Design review of a nanobody against a putative Se/S carrier protein

The site on this target, a putative Se/S carrier protein-like domain-containing protein from Desulfosporosinus, posed a problem of mixed chemistry. Leucine, isoleucine and aromatic side chains lay among charged and polar ones, mostly on helices and loops. A binder had to cover the greasy parts without burying polar groups that had no partner.

Target sequence: MEASKEYFAVFFTPSGAIRFHRFLRSNNIPAEVKPLPRILSISCGIGIEFFTNLDVNLLISKDIKELYLHQGYQYTLKYTKDQ

Starting nanobody (VHH) sequence: QVQLVESGGGLVQPGGSLRLSCAASGRLDKDSIMNWVRQPPGKGLEWVSGISWDGNLKTYADSVEGRFTIIRDNDKKMVYLQMTSLKTEDTAVYYCAKGKLWGDVEAMDYEGQGTQVTVSS

A model of the two together, with the target as the first chain:
Amino acid sequence: MEASKEYFAVFFTPSGAIRFHRFLRSNNIPAEVKPLPRILSISCGIGIEFFTNLDVNLLISKDIKELYLHQGYQYTLKYTKDQ
Amino acid sequence: QVQLVESGGGLVQPGGSLRLSCAASGRLDKDSIMNWVRQPPGKGLEWVSGISWDGNLKTYADSVEGRFTIIRDNDKKMVYLQMTSLKTEDTAVYYCAKGKLWGDVEAMDYEGQGTQVTVSS
């Protein structure tokens, strides 16, 4: 049985985070609203922690600024919105 | 280039049902999101529903949730919108659109002329 991967999404706006949280939950993907980890931000904010084995390219919305894979102490950038 | 042709619109009474079809010519990418977007009379584009290529991820606008079902058939290169419990507020031209990002109606590819749905007594 393969364990789900942990991801963290960063958004342009708080409302974007809320929309993404709802999208994930409505598709039965475990997700939590969380403060931005300090390593990812110089300011306070919120993001969405979620767990999936799906191809994350299928999950990208217009509201996402950055998407990270979280492994141990490392965050690996998987997506960033250009411009 | 993918061409999209919408069909299945018509005149129905409130409470009625209708199924819209979208025929795609060309290759459907595995990363594509197929969407229904509508334009009510005198108003801007309103996103209705979207579905991933494998059909496992679906979303609906609040205004249609529980009444509309989006269906994707990659073998036939078809996307459908099954509409039930139709309301006068659902009156619009309905477009089928391809996108790469959920909810980005301005970045979607609109190739068809749309199909008119009119809900009236």

Residues were numbered sequentially along each chain, not by an antibody scheme. All structures and binding outcomes were computed, and none was measured. Each mutant was compared with its parent sequence, the best design at that point. The starting nanobody could not be placed reliably on the target.

1. The modeled complex suggested that Leu101Asp, in the binder's CDR3 loop, loosened binding relative to the parent sequence. The replacement traded a hydrophobic side chain for a short acidic one, which is costly to bury. Neither version had a dependable pose, so no contact explained the loss, and leucine stayed.

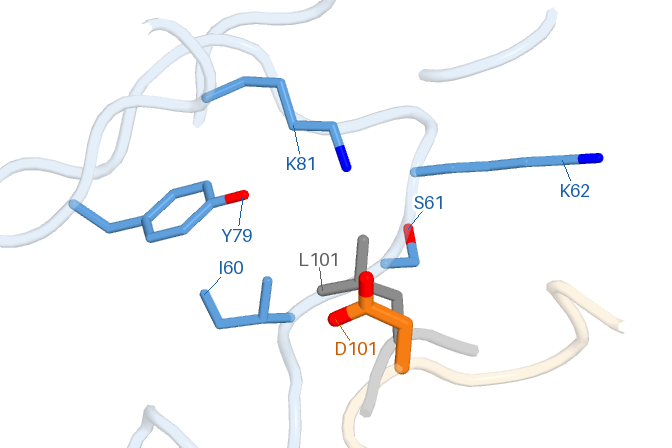
Leu101Asp, with the old side chain in gray, the new one in orange, and target Ile60, Ser61, Lys62, Tyr79 and Lys81 in blue. The close-ups each come from a single predicted structure, whose polar contacts are dashed; the discussion ignores those that don't recur across predictions.

2. When Trp102Gln was put into the binder, predicted affinity fell. Glutamine could still donate a hydrogen bond but lacked the broad aromatic face of tryptophan. That may have mattered, although placement was uncertain both before and after. Tryptophan was retained.

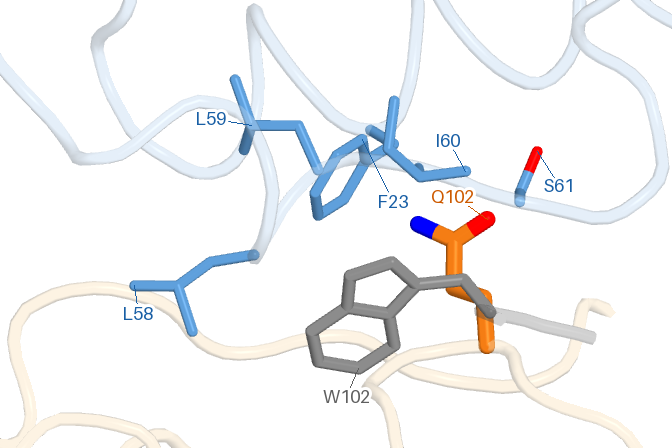
Trp102Gln beside target Phe23 and Leu58 through Ser61.

3. Leu101Met on the binder left predicted binding about level with the parent sequence. This mutant did settle into a pose, with methionine against target Ile60, Ser61 and Lys62. Exchanging one hydrophobic chain for a more flexible one brought no evident advantage, and the replacement was not kept.

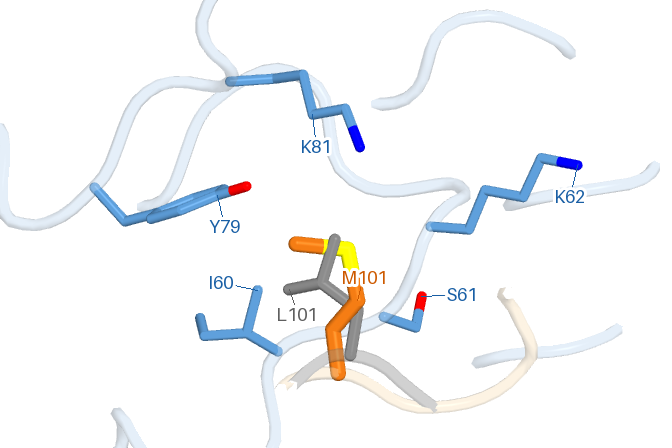
Leu101Met beside target Ile60, Ser61, Lys62, Tyr79 and Lys81.

4. Carrying Asp104Lys, the binder was predicted to bind worse than the parent sequence. A positive charge in place of a negative one may have been unwelcome near the target's lysines and arginines, but neither model was firm enough to show this. Aspartate remained.

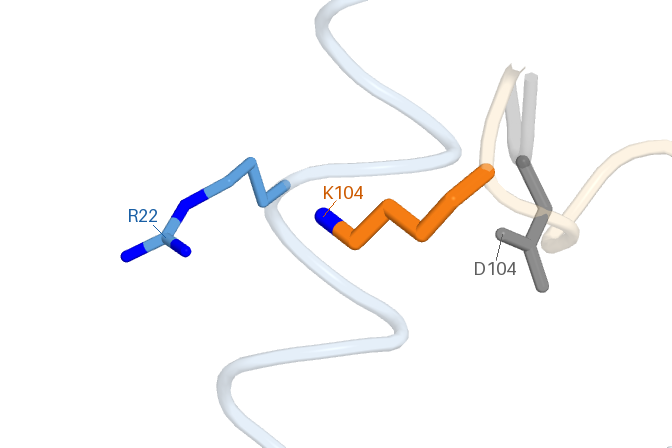
Asp104Lys near target Arg22, with the old binder laid onto the new pose.

5. Gly103Ala was evaluated next, and the result was a looser predicted binder than the parent sequence. Alanine added a methyl group and restricted the CDR3 backbone. With no trustworthy pose for either version, the cause stayed open, and the mutant was dropped.

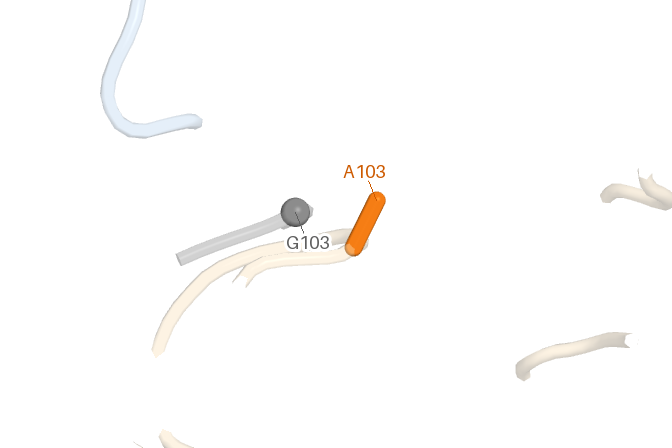
Gly103Ala, with no target residue close enough to be drawn.

6. The modeled complex suggested that Gly103Tyr tightened binding greatly. Where the parent sequence had no settled position, the mutant docked with its tyrosine against target Arg19 and Ser61. An aromatic ring can lie along an arginine side chain, and it probably reached surface that alanine was too short to cover. This mutant became the parent sequence.

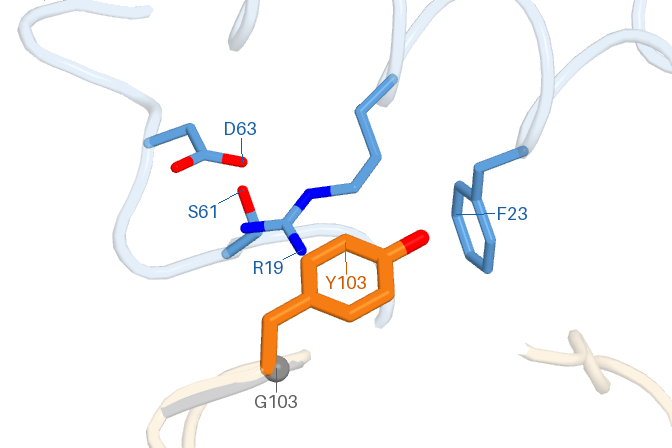
Gly103Tyr beside target Arg19, Phe23, Ser61 and Asp63.

7. When Leu101Ile and Tyr103Ser went in together, predicted affinity fell sharply. Isoleucine kept leucine's contacts with target Ile60 and Ser61 and added Lys62, while binder Asp104 gained a salt bridge to target Lys81. Serine, however, gave up the packing against target Arg19 and Ser61 and only grazed Lys62. The missing ring was the likelier cause, though the replacements were not separated. Both were discarded.

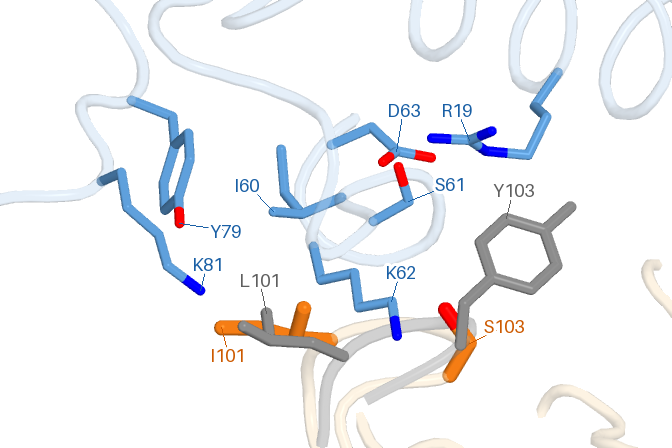
Leu101Ile and Tyr103Ser among target Arg19, Ile60 through Asp63, Tyr79 and Lys81.

8. Leu57Asn, in the binder's CDR2 region, sent predicted binding far below that of the parent sequence. Leucine had rested against target Asn27, Leu58 and Leu59, and the mutant could no longer be placed with confidence. A polar amide of similar size was presumably a poor partner for two leucines, so binder Leu57 stayed.

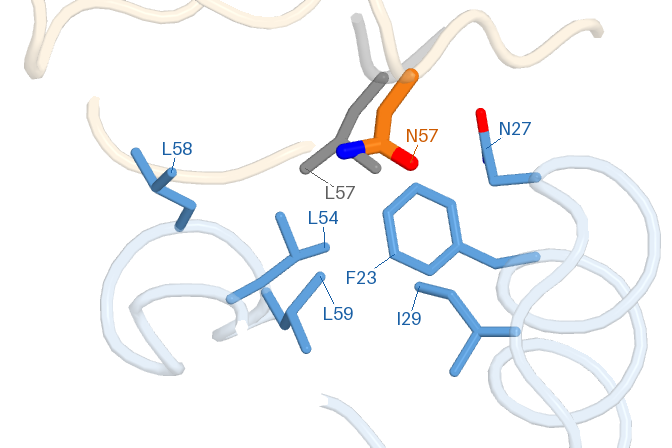
Leu57Asn laid onto the earlier design's pose, near target Phe23, Asn27, Ile29, Leu54, Leu58 and Leu59.

9. Carrying Trp102Val, the binder was predicted to bind far worse and was set aside. In the parent sequence, tryptophan packed against target Phe23, Leu59 and Ser61 and hydrogen bonded to the backbone of Leu58, while its own backbone paired with those of target Ile60 and Lys62. Valine offered neither the large surface nor a side-chain donor, and no reliable pose survived.

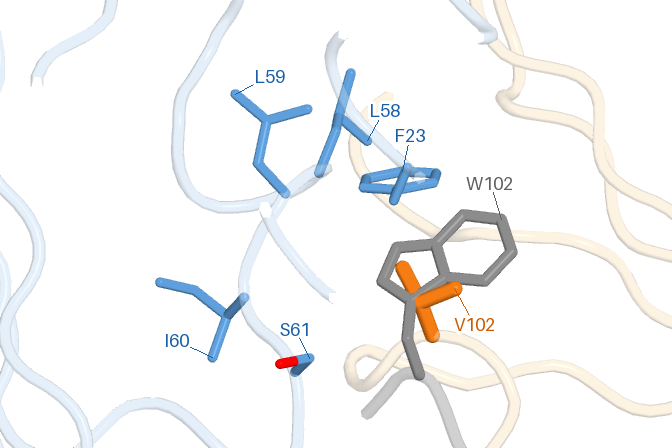
Trp102Val beside target Phe23 and Leu58 through Ser61.

10. Ser52Ala and Leu101Gln were evaluated as a pair and gave a tighter predicted binder. Binder position 52 made no lasting target contact in either form. Glutamine preserved leucine's packing against target Ile60 and Ser61 and added hydrogen bonds to Tyr79 and Lys81. Its length and neutral polar tip plausibly served both purposes, though an indirect contribution from alanine could not be excluded. Both replacements entered the parent sequence.

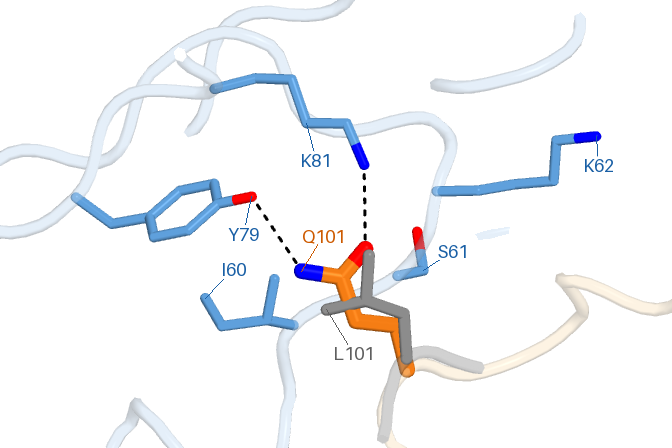
Leu101Gln beside target Ile60, Ser61, Lys62, Tyr79 and Lys81.

11. Modeling suggested that Trp102Phe loosened binding severely. Phenylalanine was aromatic but smaller, and lacked the indole NH available to bond with the backbone of target Leu58. The pose became uncertain, implying that a ring alone was insufficient, and tryptophan was kept.

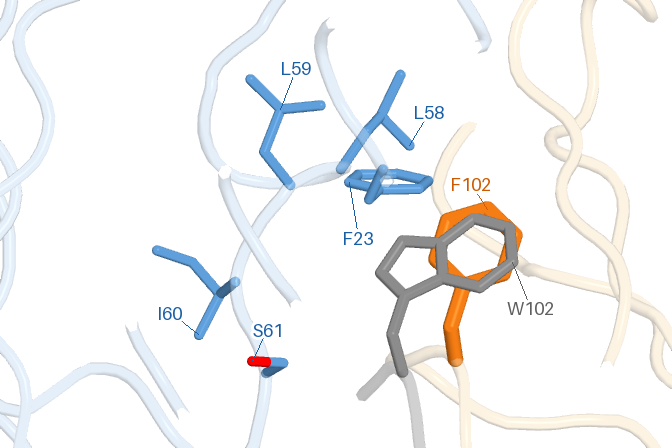
Trp102Phe beside target Phe23 and Leu58 through Ser61.

12. When Tyr103Gly restored the starting residue, predicted affinity dropped steeply. Tyrosine had been lying against target Arg19, Ser61 and Lys62, and without it the binder had no dependable placement. Binder Ala52 and Gln101 evidently could not compensate, so the reversion was rejected.

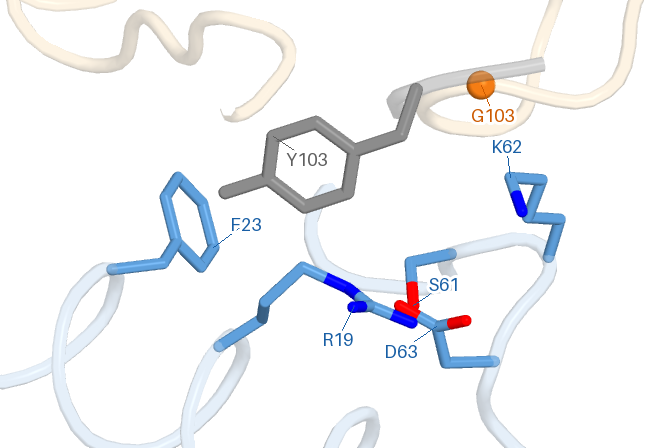
Tyr103Gly beside target Arg19, Phe23, Ser61, Lys62 and Asp63.

13. Trp102Tyr on the binder left predicted binding far below that of the parent sequence. Tyrosine supplied both a ring and a donor, yet gave no convincing pose. The shape of the indole probably mattered, allowing it to cover target Phe23 and Leu59 while reaching the Leu58 backbone. The parent sequence was unchanged.

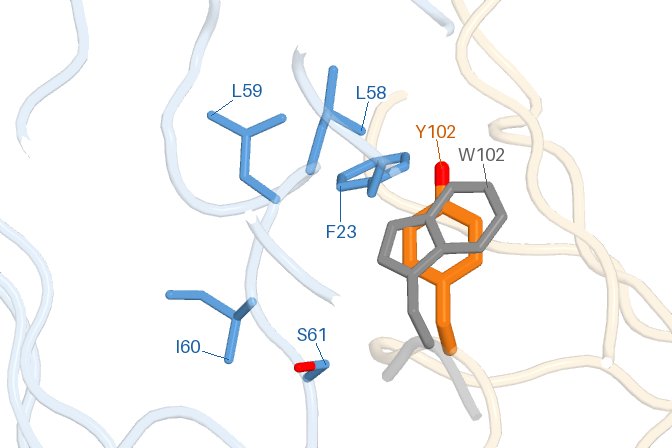
Trp102Tyr beside target Phe23 and Leu58 through Ser61.

14. Carrying Trp102Phe and Tyr103Lys, the binder was predicted to bind much worse. The original rings had together covered target Arg19, Phe23, Leu59, Ser61 and Lys62, whereas the mutant had no secure position. Lysine might have been repelled by the basic residues, but Trp102Phe alone had already caused a large loss, so its share was unknown. Neither replacement was kept.

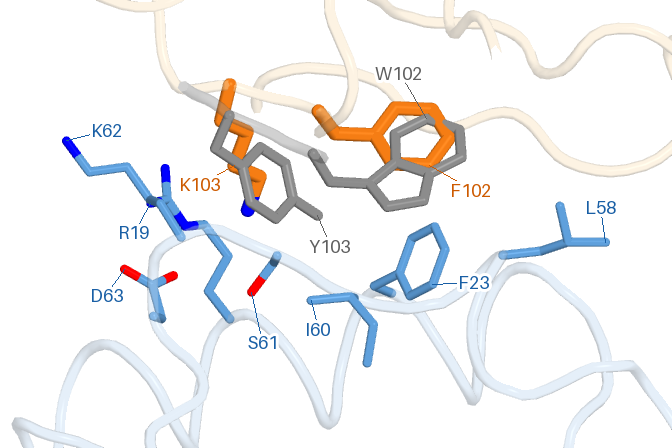
Trp102Phe and Tyr103Lys laid onto the earlier design's pose, near target Arg19, Phe23, Leu58 and Ile60 through Asp63.

15. Leu57His and Asp104Leu were evaluated together and yielded a far looser predicted binder. Binder Leu57 had touched target Asn27, Leu54, Leu58 and Leu59, and binder Asp104 had leaned on target Lys62. The mutant could not be docked reliably. A polar ring among leucines or the loss of an acid beside lysine could each have been responsible, and both replacements were dropped.

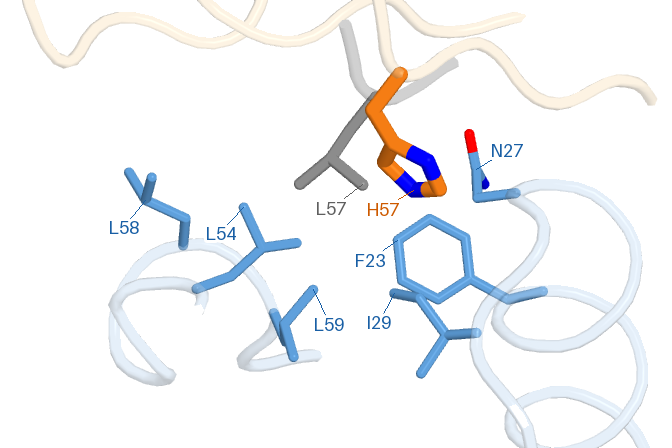
Leu57His laid onto the earlier design's pose, near target Phe23, Asn27, Ile29, Leu54, Leu58 and Leu59.

16. The modeled complex suggested that Asp31Tyr, in CDR1, tightened binding. Aspartate had only brushed target Leu58, whereas tyrosine packed against target Asp55, Asn57 and Leu58 and hydrogen bonded to Asp55. The gain probably came from covering more surface and from putting a donor, instead of another negative charge, near that acid. The replacement was kept.

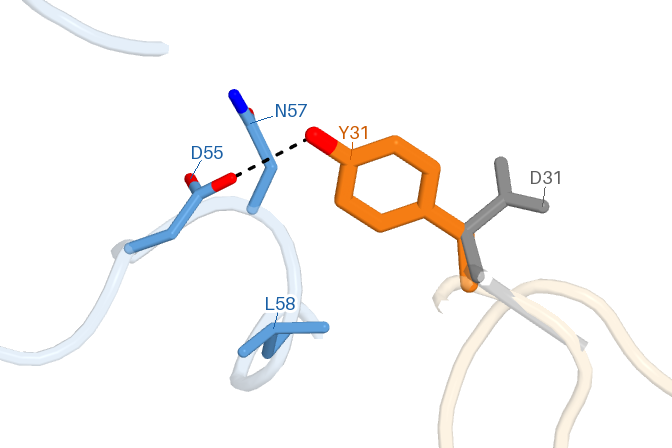
Asp31Tyr beside target Asp55, Asn57 and Leu58.

The best design overall carried Asp31Tyr, Ser52Ala, Leu101Gln and Gly103Tyr. It had a confidently modeled interface and was predicted to bind far better than the start.

Final sequence: QVQLVESGGGLVQPGGSLRLSCAASGRLDKYSIMNWVRQPPGKGLEWVSGIAWDGNLKTYADSVEGRFTIIRDNDKKMVYLQMTSLKTEDTAVYYCAKGKQWYDVEAMDYEGQGTQVTVSS

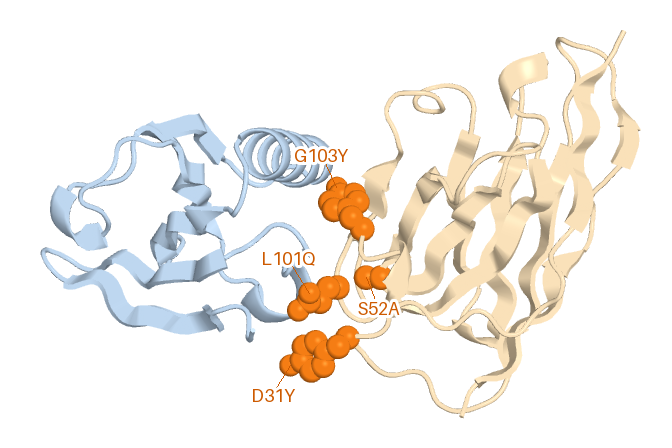
The whole final complex, with the target in pale blue, the binder in pale orange and the side chains that differ from the start as orange spheres.

The predictions favored a binder whose CDR3 paired backbone to backbone with target Ile60 and Lys62 and presented two adjacent aromatic residues. Binder Trp102 combined packing with a hydrogen bond to the target backbone, and Tyr103 covered target Arg19 and Ser61. Beside them, Gln101, favored together with Ala52, offered a neutral polar tip to target Tyr79 and Lys81, while binder Asp104 lay against target Lys62.

Outside CDR3, the models preferred a hydrophobic leucine at binder position 57 against the target's leucines, and an aromatic donor at 31 facing target Asp55. Three further contacts went untested: the backbone hydrogen bond of binder Lys58 to target Asn27, binder Thr59 against target Phe23, and a salt bridge from binder Asp62 to target Arg22.

The predictions disfavored every substitute tried for Trp102, including aromatic ones, as well as small residues at 103 and a polar residue at 57. Aspartate at 101 and lysine at 104 also fared worse, although both were tried only before the binder had a reliable pose.